# Substitutions in a nanobody designed against ribonuclease VapC

The target was ribonuclease VapC from an Omnitrophica bacterium: MIVLDTHVLIWLALIPGNLSKTASARISEESLAISAIAFLEIGHLLRKGRLKISATLTEFVNSLIETYEIEVIPLTPEIVEISIALLPEVNADPADRIIAASAIYLNAPLVTKDKNLRKAKIVSTVW

The starting nanobody, numbered sequentially rather than by an antibody scheme: DVQLQASGGGSVQAGGSLRLSCVASQNISDFFGVGWYRQVPGSQRERVALIFGDNIEYAGSVEGRFTISRDNAKNSIYLQMNNLKPEDSAVYYCRAVLTRAYWGQGTQVTVSS

Structure prediction before any mutation:
């Protein structure tokens, strides 16, 4: 099992060329998971006009989850507890902390391009 | 209601080729994702290939040998299978995703050594 961050999920759906060869290989061979918080991030990008799709949020997200058979990880008290315990320098953004905490909770690698997460070694990362 | 009809299966010797076809009852350009799965009796279905937008993925066991494609004008999804091996023997199912998945009834592929 591997956890995708929100940008990786968006690139998988829309711009697969942005994925590294390593990330693409792992995505094609592993079971996939995402945090439910990724839906909020996608919605925010749509509302701000930073992401454009020819479908509703629901159509896009549900089709993506169903096609790739992605497991959706809920926001649980256990995951939130891990997220608040992360060091402040890791990332202040609540959504990024929840995504990293979800990967830690599952004992699963996080697929991310984020250099700070890859250097921090608080979670196993793939890029 | 969406119907998918899979065909093109058959028996072939190892090293041979087959092309599977799957015809949809509605315009396949409306589907976000399309794919092929296979199942050996007593096992779970495994994903063989998928298309979602511009992304195409293959199972590692078929990469380089199989090619998935779609033809929106013919409402069809294809799987070109080259260099077939006995372990490729299975019932092959096409799948199309709008917001939920729709399945074809399957077509048998049998590869003899």
């Amino acid at each position: 099992m591997i956890v995708l961050d929100t940008h990786v999920l968006i690139w998988l759906a829309l711009i697969p060329g942005n994925l590294s060869k390593t990330a693409s290989a792992r995505i094609s061979e592993e079971s996939l998971a995402i945090s439910a918080i990724a839906f909020l991030e996608i919605g925010h990008l749509l509302r701000k006009g930073r992401l454009k799709i020819s479908a509703t949020l629901t159509e896009f997200v549900n089709s993506l989850i169903e096609t790739y058979e992605i497991e959706v990880i809920p926001l649980t008290p256990e995951i939130v507890e891990i997220s608040i315990a992360l060091l402040p320098e890791v990332n202040a953004d609540p959504a990024d902390r929840i995504i990293a905490a979800s990967a830690i909770y599952l004992n699963a690698p996080l697929v991310t391009k984020d250099k700070n997460l890859r250097k921090a070694k608080i979670v196993s990362t793939v890029w | 209601d969406v119907q998918l009809q899979a065909s093109g299966g058959g028996s072939v010797q190892a090293g041979g080729s087959l092309r599977l076809s799957c015809v949809a009852s509605q315009n396949i350009s409306d589907f976000f994702g399309v794919g092929w799965y296979r199942q050996v009796p007593g096992s779970q279905r495994e994903r063989v290939a998928l298309i979602f937008g511009d992304n195409i993925e293959y199972a590692g066991s078929v990469e380089g040998r199989f090619t998935i494609s779609r033809d929106n004008a013919k409402n069809s999804i294809y799987l070109q299978m080259n260099n077939l091996k006995p372990e490729d023997s299975a019932v092959y199912y096409c799948r199309a995703v709008l917001t939920r998945a729709y399945w074809g009834q399957g077509t048998q592929v049998t590869v003899s050594s």

Every structure and every change in binding here was computed, not measured.

1. In summary, V97P was a large predicted setback. In the starting nanobody, V97 of CDR3 rested against target S63 and E66, but with proline there, no reliable binding arrangement emerged. Proline restricts the backbone and lacks an amide hydrogen, so it may have distorted the base of the loop.

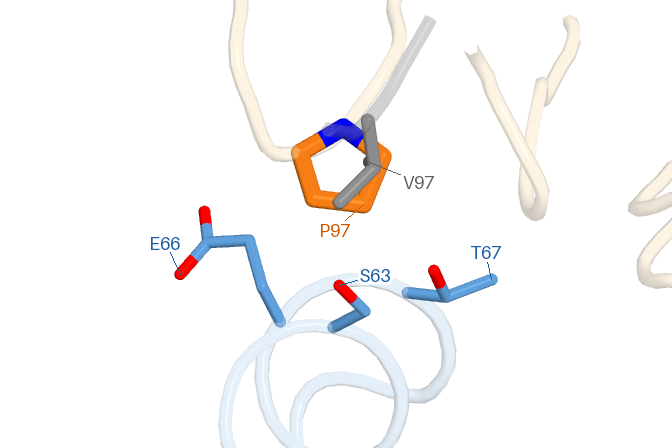
V97P laid onto the starting pose, with the old side chain gray, the new one orange and target S63, E66 and T67 blue. Only one of the repeated predictions is pictured each time, with dashes for its possible hydrogen bonds; only those that persist from model to model count as bonds in the text.

2. The binder bearing E57M was predicted to engage the target more tightly than the starting design, and it became the parent sequence. Like glutamate, this CDR2 methionine lay against target S28 and Y68, while binder N55 gained a hydrogen bond to the backbone of target L12. An uncharged, hydrophobic side chain probably suited the tyrosine ring better.

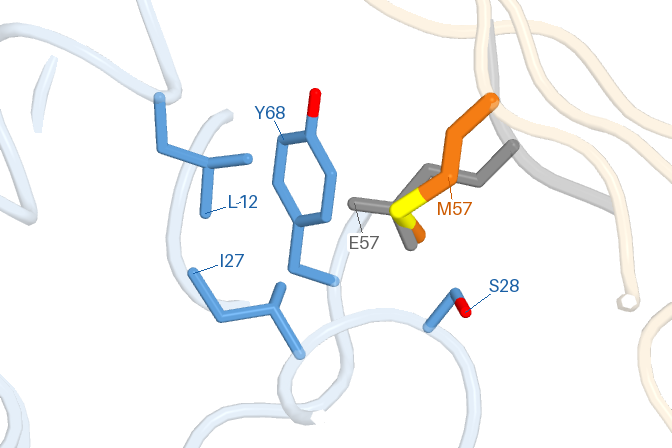
E57M beside target L12, I27, S28 and Y68.

3. Versus the parent sequence, the T99M variant was modelled as the stronger binder and was carried forward. Threonine in CDR3 had only grazed target N62, S63 and E66. Methionine packed against target E59 and N62, probably helped by its longer reach, and its backbone took over from binder L98 in hydrogen bonding to target S63. Binder F32 also gained contact with target F60, and binder M57 with target I27.

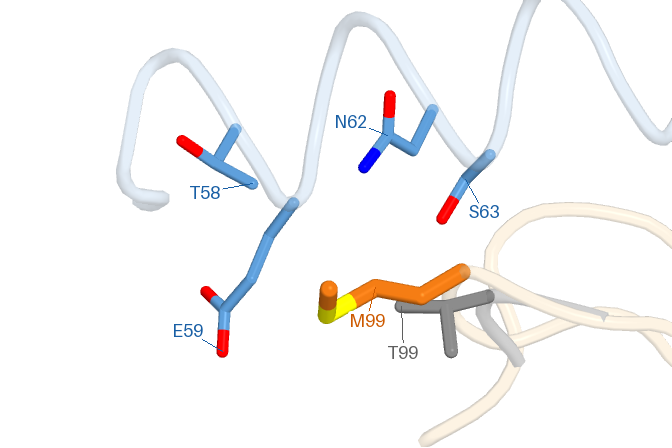
T99M with target T58, E59, N62 and S63.

4. By prediction, F32L left binding about the same, so the parent sequence stood. The CDR1 phenylalanine had touched target A55, E59, F60 and S63, of which leucine kept only S63. Binder F52 and L98 picked up target F60 and E59, respectively, which may have compensated.

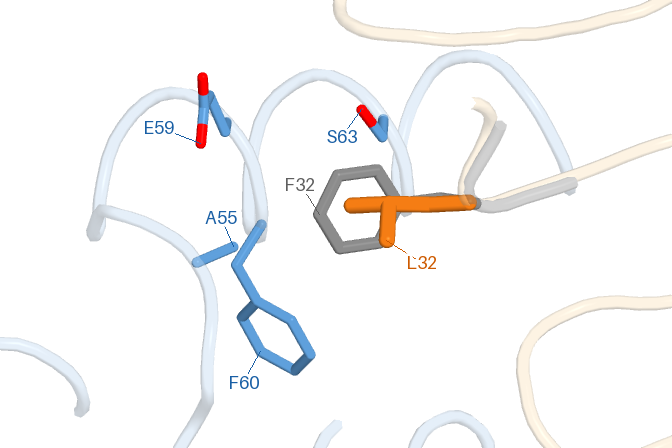
F32L near target A55, E59, F60 and S63.

5. The model output for I28L was essentially unaltered binding, and the substitution was not kept. Neither side chain made lasting contact with the target from this CDR1 position, so swapping two similar hydrophobic residues probably mattered little.

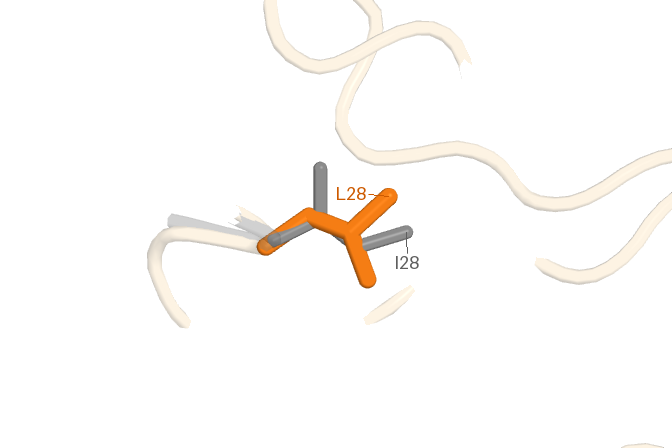
I28L, with no target residue close enough to be drawn.

6. R95N amounted to a major predicted setback. The CDR3 arginine had formed a salt bridge with target E66 and hydrogen bonds to the backbone of target E66 and T67. With asparagine, the nanobody could not be placed with confidence, perhaps because the short side chain could not span that gap.

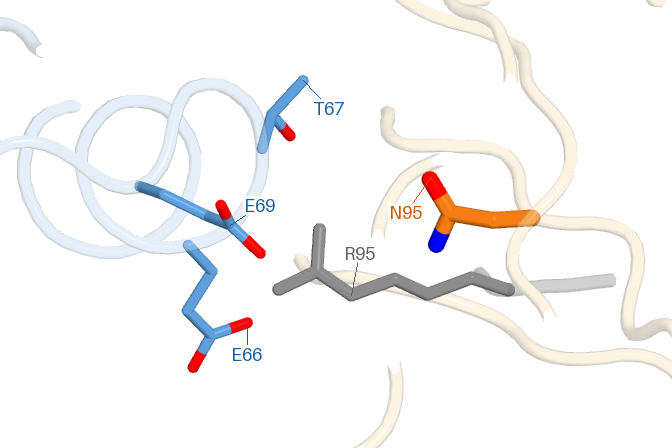
R95N with target E66, T67 and E69.

7. The binder bearing D54T was expected to hold the target about as tightly as the parent sequence, which was retained. D54 in CDR2 had touched target P16 in the starting design, but by now it had no steady partner, and threonine found none either.

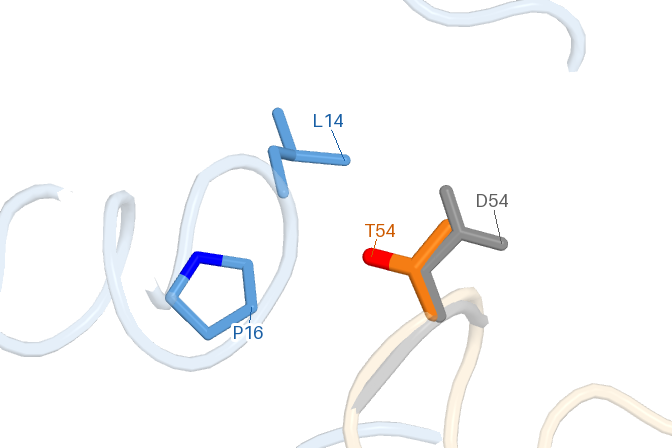
D54T near target L14 and P16.

8. Against the parent sequence, the F52R variant was computed to be a far weaker binder. The CDR2 phenylalanine had nestled among target A13, S63, L64, T67 and Y68, whereas arginine yielded no convincing complex. Burying a charge in this largely nonpolar patch was probably too costly.

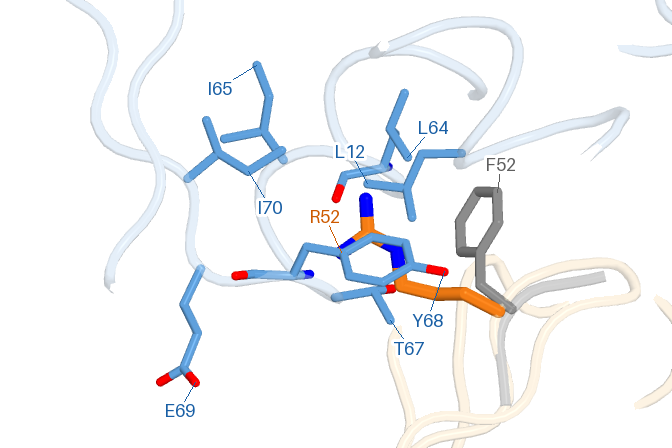
F52R laid onto the parent pose, near target L12, L64, T67 and Y68.

9. According to the prediction, M99F made binding much weaker. Phenylalanine kept the contact with target E59 and the backbone hydrogen bond to target S63 but lost target N62, and binder F32 slipped off target F60. A rigid ring may have fitted this helix surface less well than flexible methionine, though these modest losses did not fully explain so large a drop.

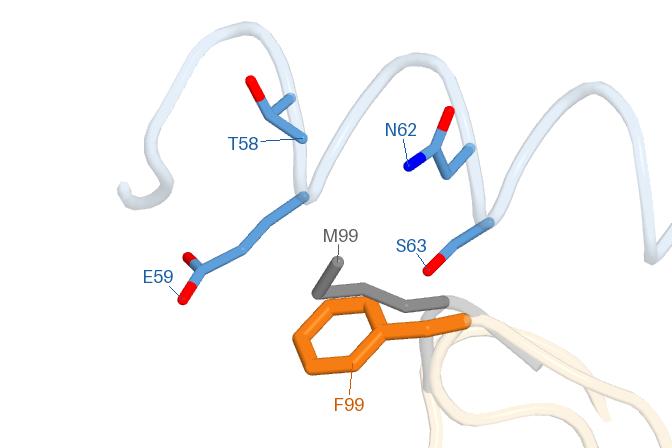
M99F beside target T58, E59, N62 and S63.

10. For R95K, the model returned roughly unchanged binding, and arginine stayed. Lysine preserved the hydrogen bonds to the backbone of target E66 and T67 without the salt bridge, suggesting that the bridge was dispensable. In the binder's framework, Y37 and R47 traded their bonds to target E69 for hydrogen bonds to the target backbone, Y37 at T67 and R47 at I27 and S28. Binder L50 lost contact with target T67.

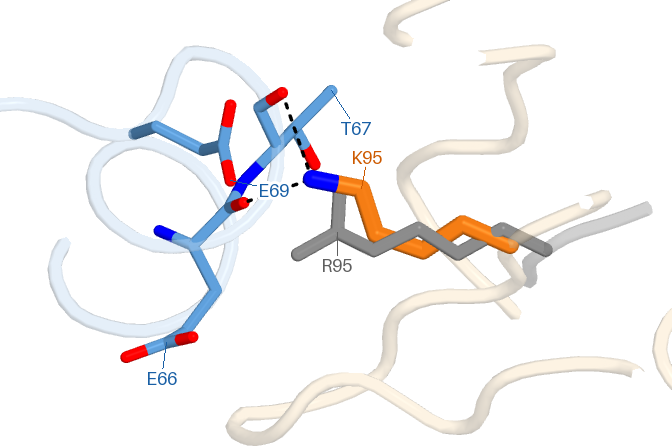
R95K alongside target E66, T67 and E69.

11. The predicted verdict on M57T was a large setback. Methionine had stretched across target I27, S28 and Y68, while threonine reached only S28, and a new contact between binder F52 and target F60 did not make up for it. Together with the earlier glutamate, this suggested that position 57 benefited from both length and hydrophobicity.

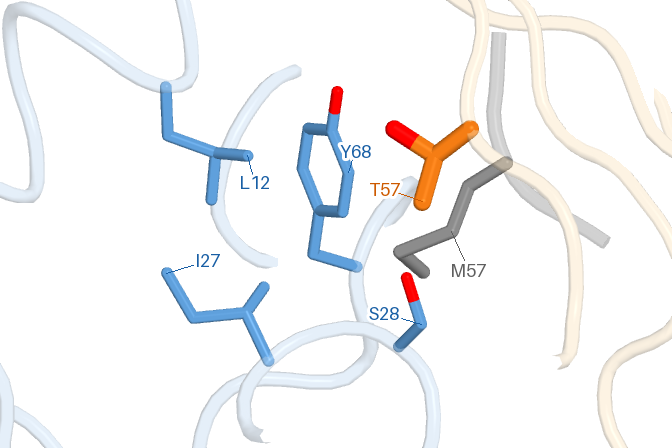
M57T with target L12, I27, S28 and Y68.

12. The binder bearing R95S was predicted to engage the target far less tightly than the parent sequence. No trustworthy arrangement replaced the one in which arginine bonded to target E66 and T67. Serine, like asparagine, is short and neutral, so the tolerance for lysine pointed to a need for reach, positive charge or both.

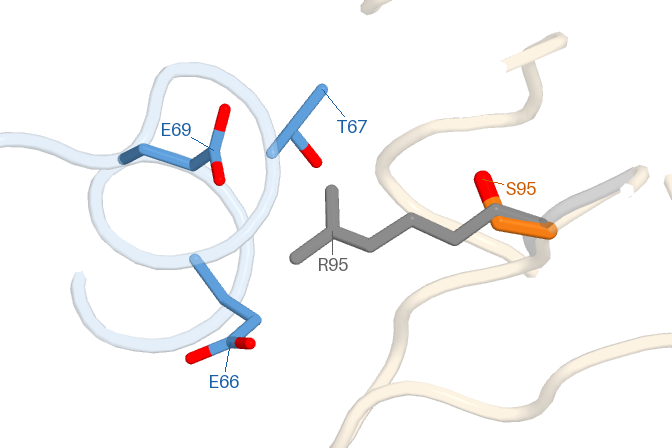
R95S laid onto the parent pose, near target E66, T67 and E69.

13. Compared with the parent sequence, the G33R variant was modelled as a much weaker binder. The CDR1 glycine had just brushed target T67, and with arginine the nanobody's placement became uncertain. There was probably no room for a large side chain, showing how a residue with little contact can still matter.

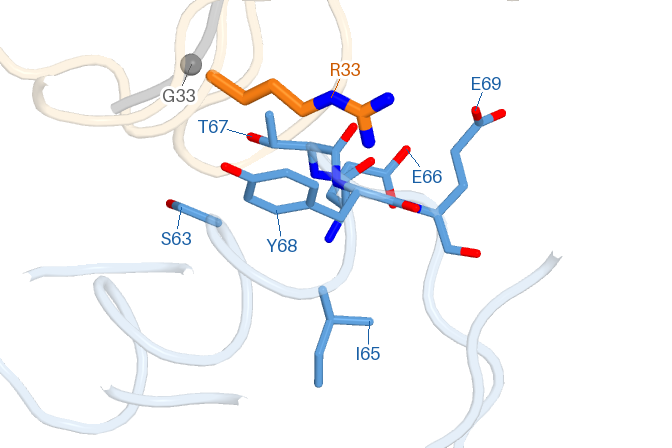
G33R laid onto the parent pose, near target S63, E66, T67 and Y68.

14. On this prediction, L50G weakened binding sharply. The CDR2 leucine had leaned on target T67 and Y68, and the glycine variant settled into no dependable complex. Removing the side chain probably left a gap in the hydrophobic packing and may have loosened the backbone.

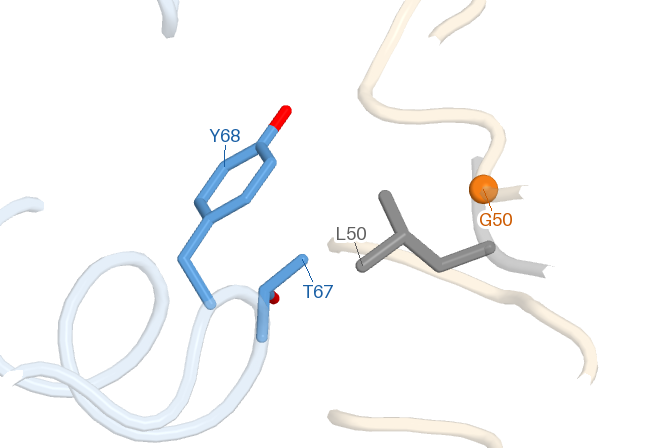
L50G beside target T67 and Y68.

15. The model output for V97E was severely impaired binding. Valine had sat against target S63 and E66, whereas glutamate gave no credible bound structure. Its negative charge may have repelled E66, and neither it nor proline appeared able to reproduce valine's fit.

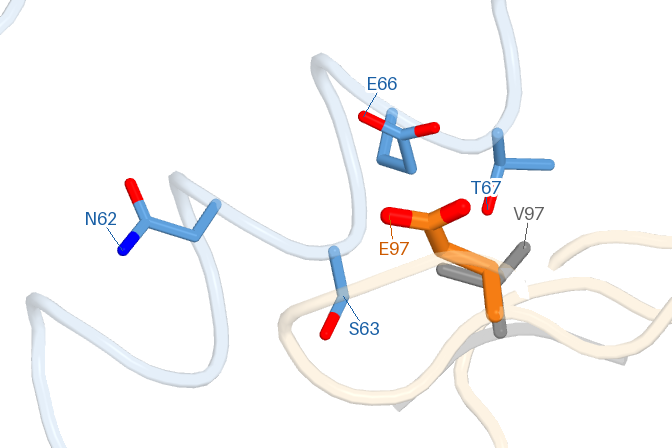
V97E laid onto the parent pose, near target N62, S63, E66 and T67.

16. In summary, G53L was a predicted improvement, and it was kept. Glycine in CDR2 had made no steady contact, while leucine lightly touched target A13, L14 and F60. Binder F52 gained contact with target F60, and binder N55 exchanged its hydrogen bond to target Y68 for one to the backbone of target A13. The benefit may have come as much from repositioning the loop as from leucine's own contacts.

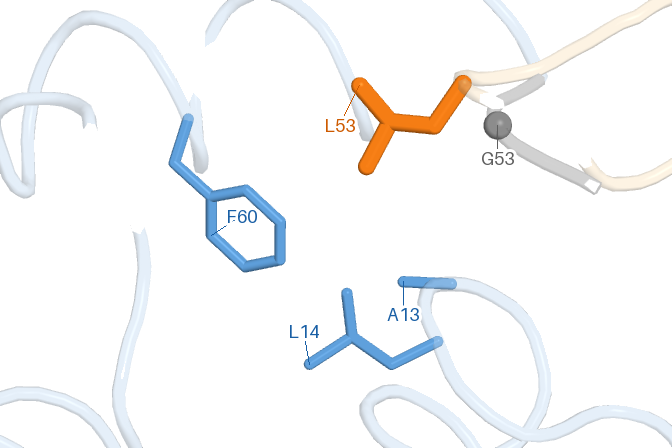
G53L near target A13, L14 and F60.

The best design overall carried E57M+T99M+G53L. It had a confidently modelled interface and was predicted to bind far better than the starting nanobody.

Its sequence: DVQLQASGGGSVQAGGSLRLSCVASQNISDFFGVGWYRQVPGSQRERVALIFLDNIMYAGSVEGRFTISRDNAKNSIYLQMNNLKPEDSAVYYCRAVLMRAYWGQGTQVTVSS

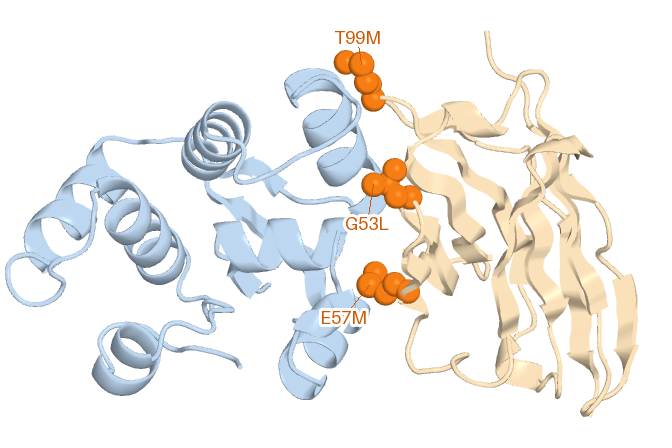
The final complex, with the target pale blue, the binder pale orange and the side chains introduced by E57M+T99M+G53L as orange spheres.

For this target, the predictions favored hydrophobic packing along the helix from E59 to Y68, supported by polar bonds near its end. Binder L50, F52 and V97 appeared to carry that packing, while binder position 95 called for a long, positive side chain, arginine or lysine, that reached the backbone of target E66 and T67. Flexible methionines were preferred at binder positions 57 and 99, and leucine over glycine at 53. Binder positions 28, 32 and 54 each tolerated the one substitution tried.

The predictions argued against putting a charge at binder position 52 or 97, proline at 97, a bulky residue in place of G33 or a rigid ring at 99. They also disfavored cutting the side chains at binder positions 50, 57 and 95 down to short ones.